This minibinder is an 87-residue helical protein set against dCTP deaminase from Archaea, an enzyme that converts dCTP to dUTP. The binding effects and structures described here all come from computer predictions; nothing was measured at the bench.

Target sequence, dCTP deaminase: MILGSSELRRLISEIKLVENYNADYIEGAGIDVRVGKIFHLKSGAKLTTSERVLPEVEELQDSRFVLKPEHYVLIQTMEKVNMPLDLCARMLPRSTVQRSGVYQFHAFIDPGYSGQLTFGMKNLGNHEFEFEKGTKIAQLIFEEVKGEAKGYKGRYQGGKVT

Starting binder sequence: VSPARALRIMDTLLDNQAAGRKERAKDSKNPPASFAAHRRYVARQAEFRRRMRGSGLSGRQLIDRIFAFRDEIDAEVDRFEERLRRQ

A model of the two together, with the target as the first chain:
Amino acid sequence: MILGSSELRRLISEIKLVENYNADYIEGAGIDVRVGKIFHLKSGAKLTTSERVLPEVEELQDSRFVLKPEHYVLIQTMEKVNMPLDLCARMLPRSTVQRSGVYQFHAFIDPGYSGQLTFGMKNLGNHEFEFEKGTKIAQLIFEEVKGEAKGYKGRYQGGKVT
Amino acid sequence: VSPARALRIMDTLLDNQAAGRKERAKDSKNPPASFAAHRRYVARQAEFRRRMRGSGLSGRQLIDRIFAFRDEIDAEVDRFEERLRRQ
């Protein structure tokens, strides 16, 4: 079951389900998340059965950014989640971003994950998309996990981008 | 939130952060420093867990302490790792 606004407010208060959020952005069945940090990829990467070489990243310092056609950025949210073992989460793009020709790449947010959320954006359109830090950029939705969940134990715990 | 639930949240949070540090250490730029940082993190969280279980704090008080520790210890262990990298 997707969690409604009253349950989100309760869990935020009781277990800090979300930190560094704007309470005005709690919607009927989710919460809007904001652009925190913006990164460029600065190297290639490798992922094989025996090798993992993560890309180097560079954080953009300016508060405003223009995403040109065919360009890609990583976005880290302002908000941090603290997922209990009985919840998972997903992000969906705001419709304005979709309608601007920009595609967002979201991963599943596992039970037990704690940290900021990182996702990619690529401009698939033919025109520039301008945005800034602090802008609502995606919607975060929380769902109950039925049965026993194995908690997240991966490298990105704590909001690590690489 | 009950004290029991807060303690389970503590265990999940700290275990997962320790596991994440271990995973990053495997392919870090300085694996010996990163594994040393992981071991320090594990030792510090073990001490913290003992204090929280013995504290008698309410669930709300436990939650506040747990997240404050998380932030403090991550910064401390990152500084420790950086010092080892410079040697």
């Amino acid at each position: 079951m997707i969690l409604g606004s009253s349950e989100l407010r309760r869990l935020i208060s009781e277990i800090k389900l979300v930190e560094n959020y704007n309470a005005d952005y709690i919607e009927g069945a989710g919460i809007d998340v904001r652009v925190g940090k913006i990164f460029h990829l600065k190297s290639g990467a490798k992922l094989t059965t025996s090798e993992r070489v993560l890309p180097e990243v560079e954080e953009l310092q300016d508060s405003r950014f223009v995403l040109k056609p065919e360009h890609y950025v990583l976005i880290q949210t302002m908000e941090k989640v603290n997922m209990p073992l009985d919840l998972c989460a997903r992000m969906l793009p705001r419709s304005t971003v979709q309608r601007s020709g920009v595609y967002q790449f979201h991963a599943f947010i596992d039970p037990g994950y704690s940290g900021q959320l990182t996702f990619g954006m690529k401009n698939l359109g033919n025109h520039e998309f301008e945005f800034e830090k602090g802008t609502k950029i995606a919607q975060l939705i929380f769902e109950e996990v039925k049965g026993e969940a194995k908690g997240y134990k991966g490298r990105y715990q704590g909001g690590k981008v690489t | 939130v009950s004290p029991a639930r807060a303690l389970r949240i503590m265990d999940t949070l700290l275990d997962n952060q320790a596991a994440g540090r271990k995973e990053r250490a495997k392919d870090s730029k300085n694996p010996p420093a990163s594994f040393a940082a992981h071991r320090r993190y594990v030792a510090r969280q073990a001490e913290f867990r003992r204090r929280m279980r013995g504290s008698g704090l309410s669930g709300r008080q436990l939650i506040d302490r747990i997240f404050a520790f998380r932030d403090e210890i991550d910064a401390e262990v990152d500084r420790f790792e950086e010092r080892l990298r410079r040697q």

In the starting model, the binder laid two helices on the target. Its first helix did most of the work. I9 packed on the target's I15 and T12 on its L85, while N16 hydrogen-bonded to K153 and to the backbone of G112 and Y152. Further along, R24 hydrogen-bonded to the backbone of R155 and Q157, and D27 formed salt bridges with R52 and R155. From the third helix, I63 and F67 packed on the target's K16, and R70 paired with its E19. Each mutant below was compared with the parent, meaning the best design so far.

The thing to know about R70K/D71P is that it was predicted to weaken the interaction with the target. R70, on the third helix, had a salt bridge with the target's E19 and a hydrogen bond to N82. K70 kept the positive charge but made neither contact, and sat near the like-charged K80. D71 had hardly met the target, but proline tends to disrupt helices, so either mutation could be to blame. The parent stayed.

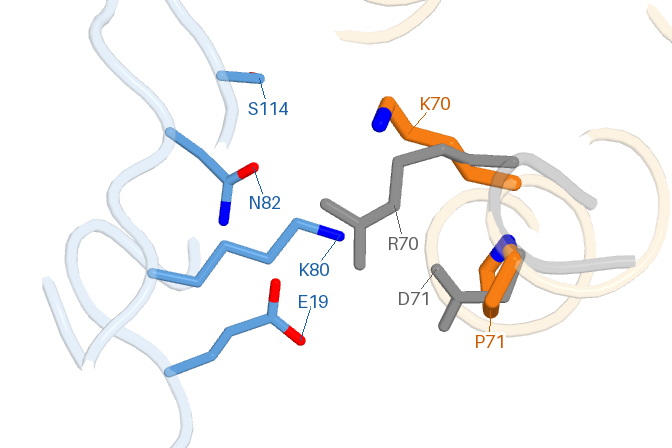
Close-up of R70K/D71P, with the target's E19, K80, N82 and S114. Only one of the repeated predictions is pictured each time, with dashes for its possible hydrogen bonds; some don't hold up in repeat predictions, and the text doesn't count them.

Modeling suggested that, upon R24M, the binder lost affinity for the target. R24 sits on the first helix, where it hydrogen-bonded to the backbone of the target's R155 and Q157 and packed on R155 and K160. M24 kept the packing but lost the hydrogen bonds, which a methionine side chain can't replace. That loss probably outweighed any relief from moving a positive charge away from K160. R24 was kept.

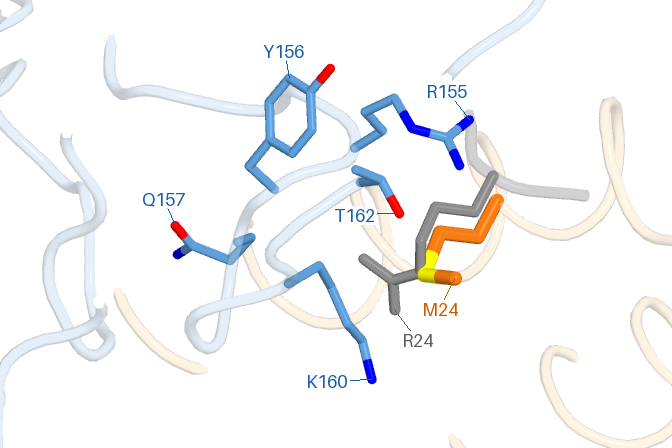
Close-up of R24M, with the target's R155, Y156, Q157, K160 and T162.

For T12R/R24K, binding was predicted to deteriorate sharply relative to the parent. T12 had packed on the target's L85, and R24 had held the backbone of R155 and Q157. The model found no placement it could trust for this mutant, so there are no new contacts to read. One plausible problem is the large, charged arginine put where a small threonine had met a greasy leucine. The parent stayed.

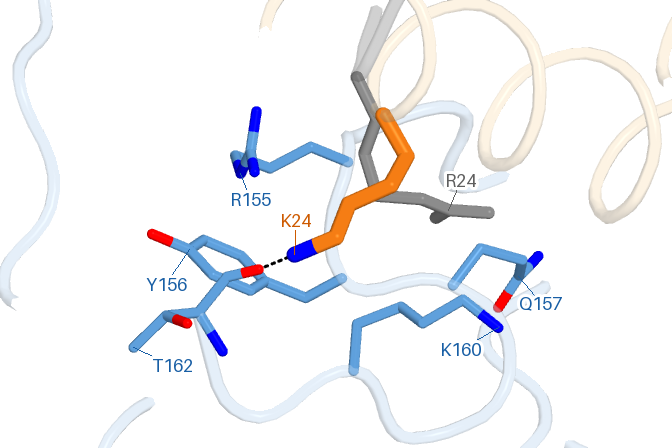
Close-up of R24K, with the target's R155, Y156, Q157, K160 and T162.

The thing to know about N16M/R24D is that it was expected to weaken the interaction with the target. M16 swapped N16's hydrogen bonds for packing on the target's G151, Y152, K153 and Q157. D24 gained a salt bridge with K160 but lost the bonds to the backbone of R155 and Q157, and V1 let go of I15. The new charge pair perhaps didn't make up for what R24 had provided, though the two mutations can't be separated. Neither was carried forward.

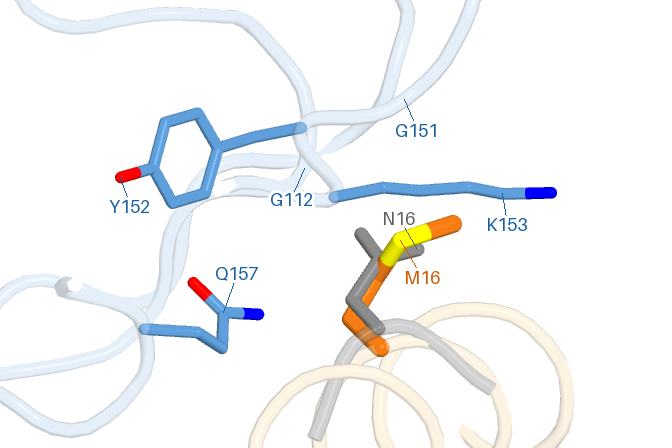
Close-up of N16M, with the target's G112, G151, Y152, K153 and Q157.

Modeling suggested that, upon V1L/R70I, the binder lost a great deal of affinity for the target. V1, at the start of the chain, had packed on the target's I15, and R70 had paired with E19. Again no reliable placement emerged, so the new contacts are unknown. Isoleucine can't form a salt bridge, which makes R70I a reasonable suspect, but no more than that. The parent stayed.

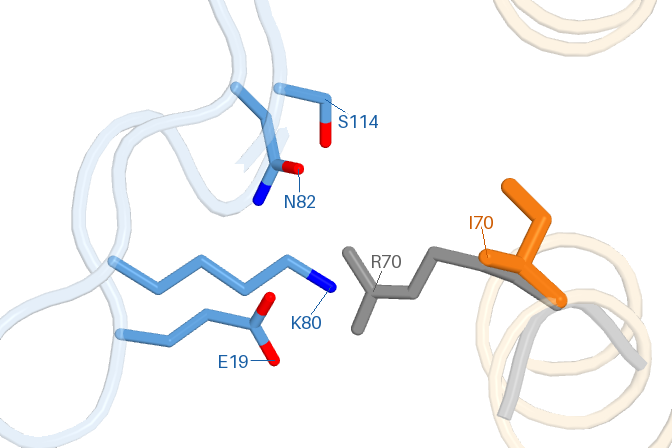
Close-up of R70I, with the target's E19, K80, N82 and S114.

For N16M/I63D, predicted binding was worse than the parent's. M16 packed on the target's G112, G151 and K153 in place of N16's hydrogen bonds. On the third helix, I63 had packed on K16, whereas D63 only brushed E14. An acid beside another acid is an unfavorable neighbor, which may have contributed. A new salt bridge between the binder's K29 and the target's E56 didn't rescue the pair, and the parent was unchanged.

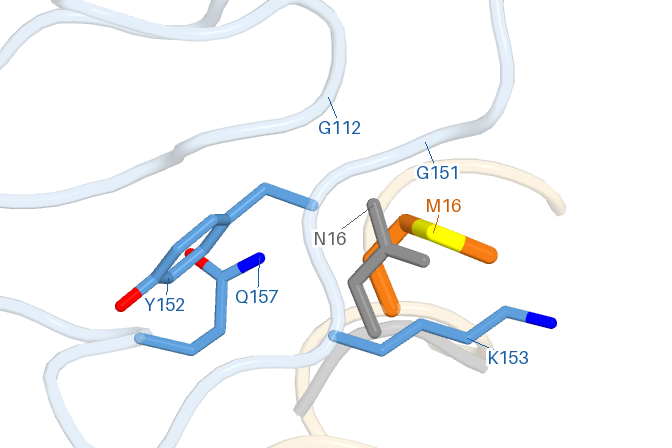
Close-up of N16M, with the target's G112, G151, Y152, K153 and Q157.

The thing to know about R24H/R70H is that it was predicted to weaken the interaction with the target. H24 still packed on the target's R155 and K160 but lost the backbone hydrogen bonds. H70 lost both the salt bridge with E19 and the bond to N82, leaving only glancing contact with K80 and S114. Histidine is shorter than arginine and often uncharged, so it was probably a poor stand-in at one or both sites. Both arginines stayed.

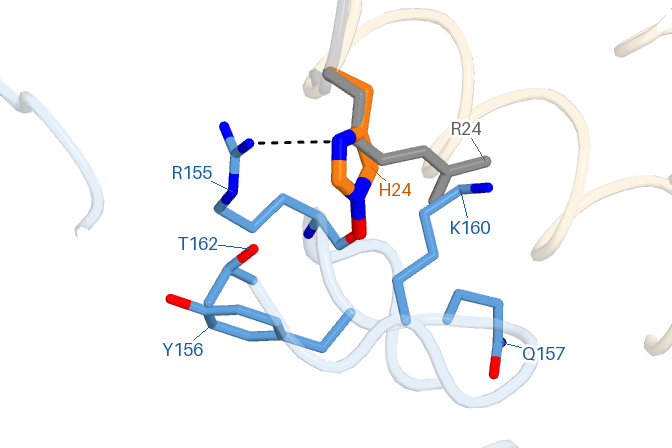
Close-up of R24H, with the target's R155, Y156, Q157, K160 and T162.

Modeling suggested that, upon G20Y/F67L, the binder lost much of its affinity for the target. G20 lies on the first helix, close to the target's K153, G154 and R155, while F67 packed on K16 and N82 from the third. No trustworthy placement came out of the model. A bulky tyrosine may simply not fit where glycine ran so close to the target, but F67L could also have done the damage. The parent stayed.

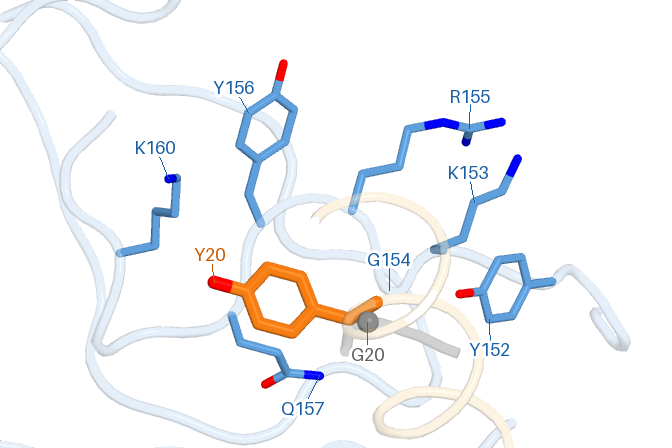
Close-up of G20Y, with the target's Y152, K153, G154, R155, Y156, Q157 and K160.

For G20N/R24N, binding was predicted to deteriorate relative to the parent. N20 gained packing on the target's Q157 and a hydrogen bond to its backbone. N24 bonded to K160 but gave up R24's bonds to the backbone of R155 and Q157. Nearby, Q17, A19 and E23 all lost their packing. The shorter asparagine probably couldn't cover what arginine had reached, and neither mutation was kept.

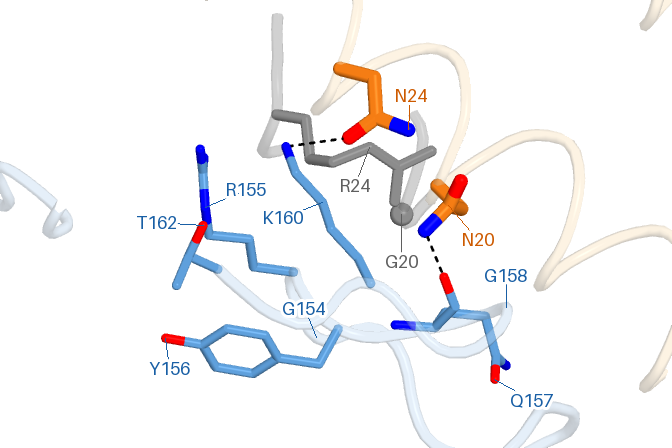
Close-up of R24N and G20N, with the target's G154, R155, Y156, Q157, G158, K160 and T162.

The thing to know about D74E is that it was predicted to leave the interaction with the target about as it was. Position 74 is on the third helix but had no steady contact with the target, either as aspartate or as glutamate. The mutation also kept the negative charge, so little change is unsurprising. With no gain, the parent kept D74.

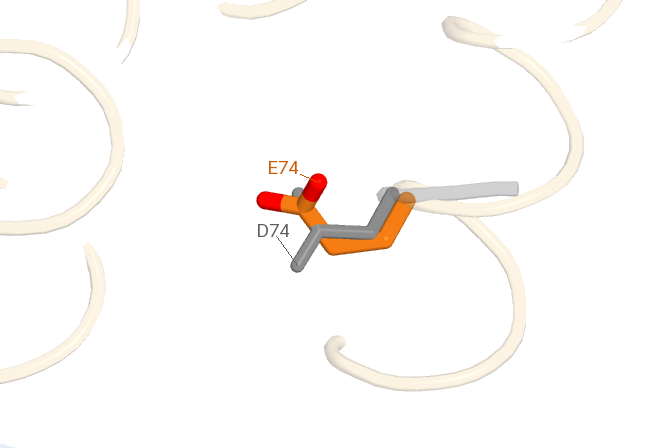
Close-up of D74E, where no target residue is close enough to be drawn.

Modeling suggested that, upon I9V, the binder gained affinity for the target. I9 had packed on the target's I15 from the first helix, and V9 did the same with one carbon fewer. V1 lost its own packing on I15, so the contact list doesn't account for the gain. Perhaps the smaller side chain fit more comfortably. I9V was carried forward, and this mutant became the new parent.

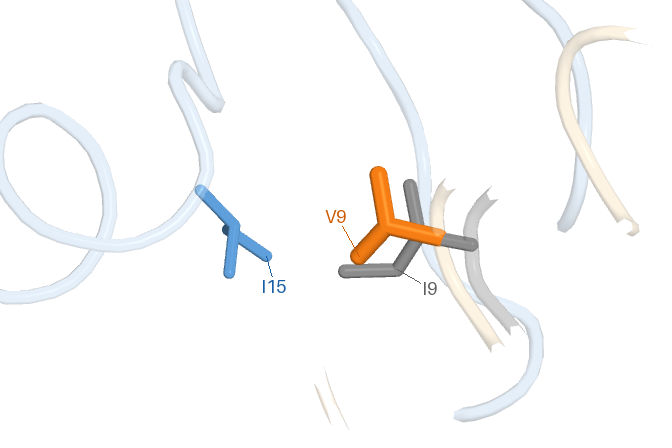
Close-up of I9V, with the target's I15.

For I63N, made alone, predicted binding fell far below the parent's. I63 had packed on the target's K16. N63 instead hydrogen-bonded to the backbone of E14, while N16 lost its bond to the backbone of Y152 and Q17 its packing on Q157. The likely lesson is that a polar side chain was a poor trade for a greasy one here, even with a new hydrogen bond. I63 stayed.

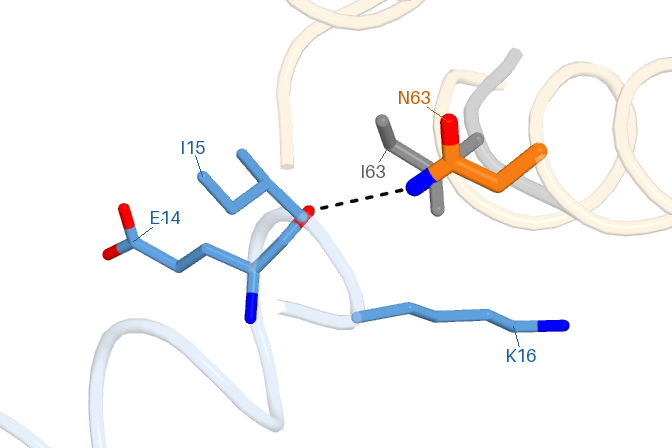
Close-up of I63N, with the target's E14, I15 and K16.

The thing to know about N16G/D27E is that it was predicted to strengthen the interaction with the target. G16 gave up N16's hydrogen bonds to K153 and to the backbone of G112 and Y152, keeping only light contact with Y152 and Q157. D27 had paired with the target's R155 in this parent; E27, one carbon longer, paired with both R52 and R155. That extra reach may explain the gain, though the two mutations weren't tested apart. Both were carried forward.

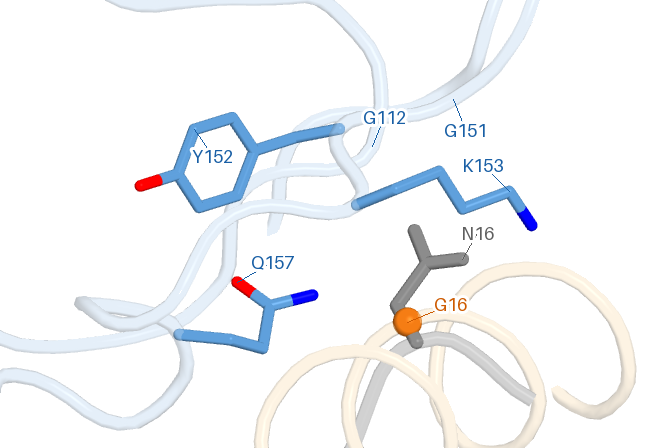
Close-up of N16G, with the target's G112, G151, Y152, K153 and Q157.

Modeling suggested that, upon R21F/R44K, the binder gained affinity for the target. Neither position, on the first and second helices, had steady contact with the target before or after. Elsewhere, L13 began packing on the target's N82, F67 on E19, and R70 picked up a hydrogen bond to S114. These shifts fit a slightly better seating, but the contacts don't show how the mutations caused it. Both joined the parent.

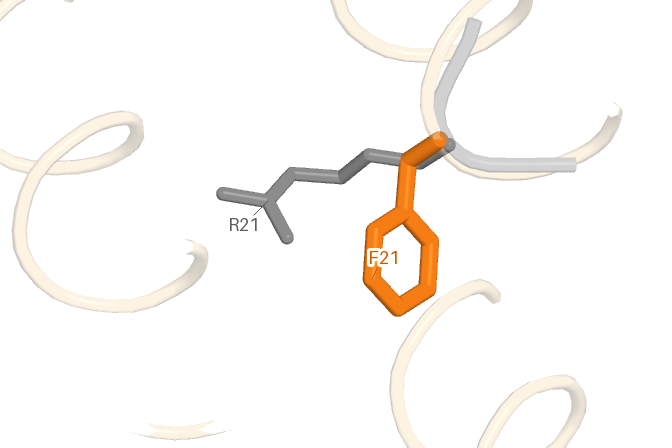
Close-up of R21F, where no target residue is close enough to be drawn.

For G20E/F67D, binding was predicted to deteriorate badly relative to the parent. G20 had skimmed the target's K153, G154, R155 and Q157, and F67 had packed on K16, E19 and N82. The model gave no dependable placement to inspect. Aspartate has none of phenylalanine's greasy surface and would bring a negative charge toward E19, a likely but unproven cause. G20 and F67 stayed.

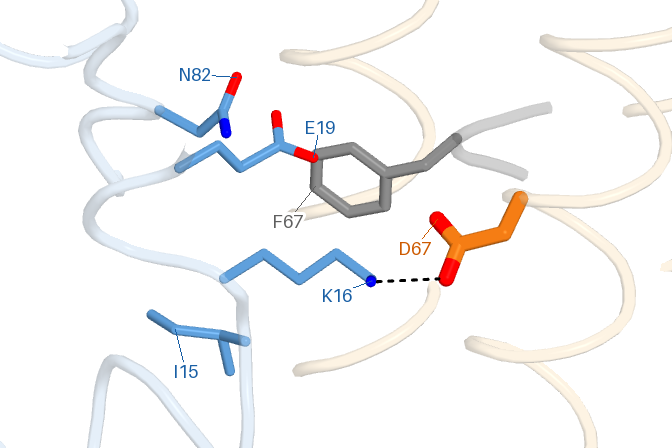
Close-up of F67D, with the target's I15, K16, E19 and N82.

The thing to know about Q17R/I63L is that it was predicted to leave the strength of the interaction about the same. R17 gained hydrogen bonds to the target's S114, side chain and backbone, and packed on G158. L63 moved from K16 to light contact with E14 and I15, and R70 lost its bonds to N82 and S114. Gains and losses may have canceled out. The parent didn't change.

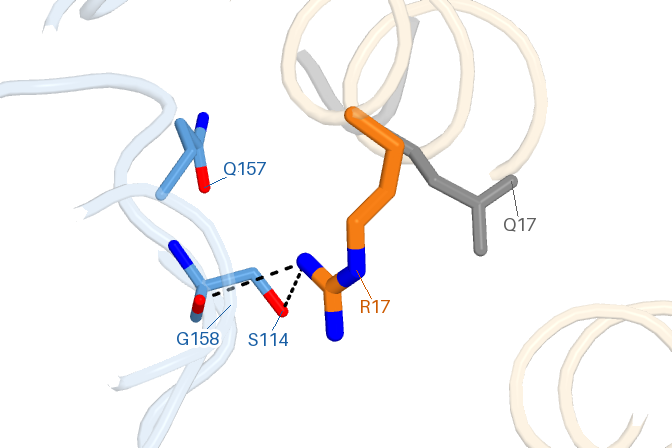
Close-up of Q17R, with the target's S114, Q157 and G158.

Modeling suggested that, upon T12W/G20Q, the binder lost a great deal of affinity for the target. W12 packed on the target's N82, M83, P84 and L85, where T12 had touched only L85, and Q20 packed on Q157 and G158. Yet L13 lost its packing on N82, and R24 its bond to the backbone of R155. Bulky side chains may have pushed better contacts out of place. The parent kept T12 and G20.

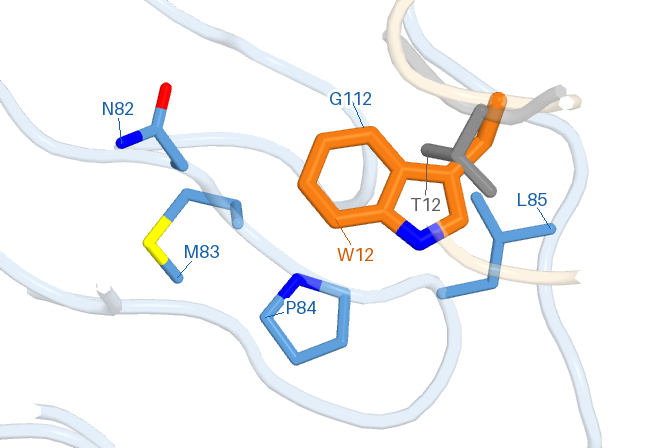
Close-up of T12W, with the target's N82, M83, P84, L85 and G112.

For R24P/I63F, predicted binding was far worse than the parent's. P24 packed on the target's K160 but lost R24's backbone hydrogen bonds and its packing on R155. F63 packed on E14, I15 and K16, more than I63 had managed. Proline within a helix is a likely culprit, though F63 can't be cleared. Neither was kept.

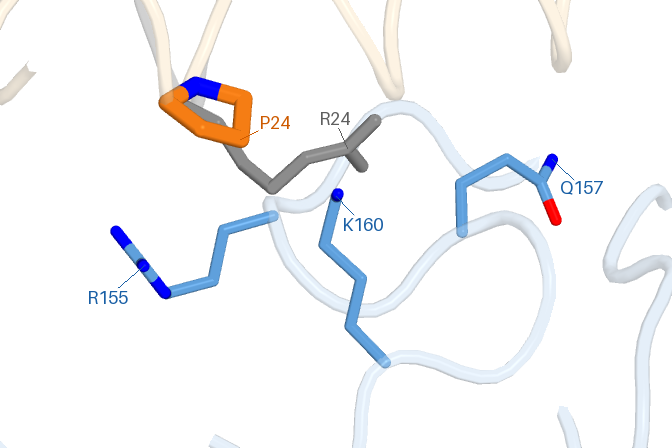
Close-up of R24P, with the target's R155, Q157 and K160.

The overall best was therefore the parent carrying I9V, N16G, D27E, R21F and R44K, predicted to bind far better than the starting design.

Final binder sequence: VSPARALRVMDTLLDGQAAGFKERAKESKNPPASFAAHRRYVAKQAEFRRRMRGSGLSGRQLIDRIFAFRDEIDAEVDRFEERLRRQ

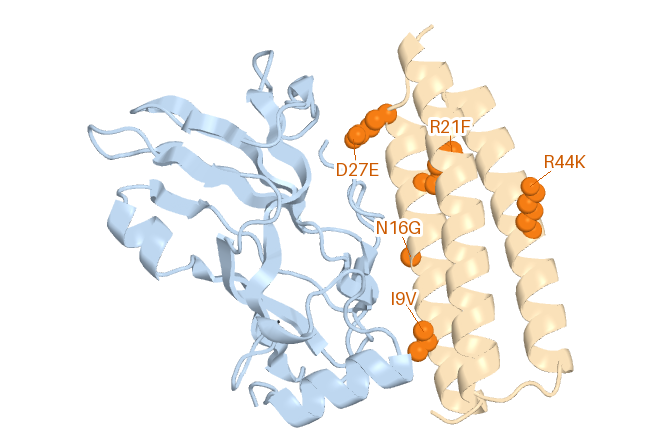
The whole final complex, with the target in pale blue, the binder in pale orange and the side chains that differ from the start as orange spheres.

So what does this target seem to want? The predictions favor an arginine at 24, reaching the backbone of the target's R155 and Q157. Every replacement tried there scored worse, and R24M did so on its own. They also favor an acid at 27 facing R52 and R155, with glutamate the likely better choice, and an arginine at 70 for E19 and N82, though its replacements always came with a partner.

Greasy contacts matter too. Position 63 should stay hydrophobic: asparagine alone was costly, while leucine was tolerated alongside Q17R. Valine suits position 9 against I15, and phenylalanine at 67 looks worth keeping, though it was only tested in pairs. Near the target's K153 to Q157, glycine at 20 is the safe choice, since all four larger replacements were in losing pairs. A small residue at 12 looks prudent for the same reason. At 16, asparagine's hydrogen bonds proved dispensable in the N16G/D27E pair, while methionine appeared only in losing ones.

Above all, avoid judging a mutation by the contacts it adds. T12W/G20Q gained plenty and still fell far behind, while N16G/D27E gave up several and moved ahead.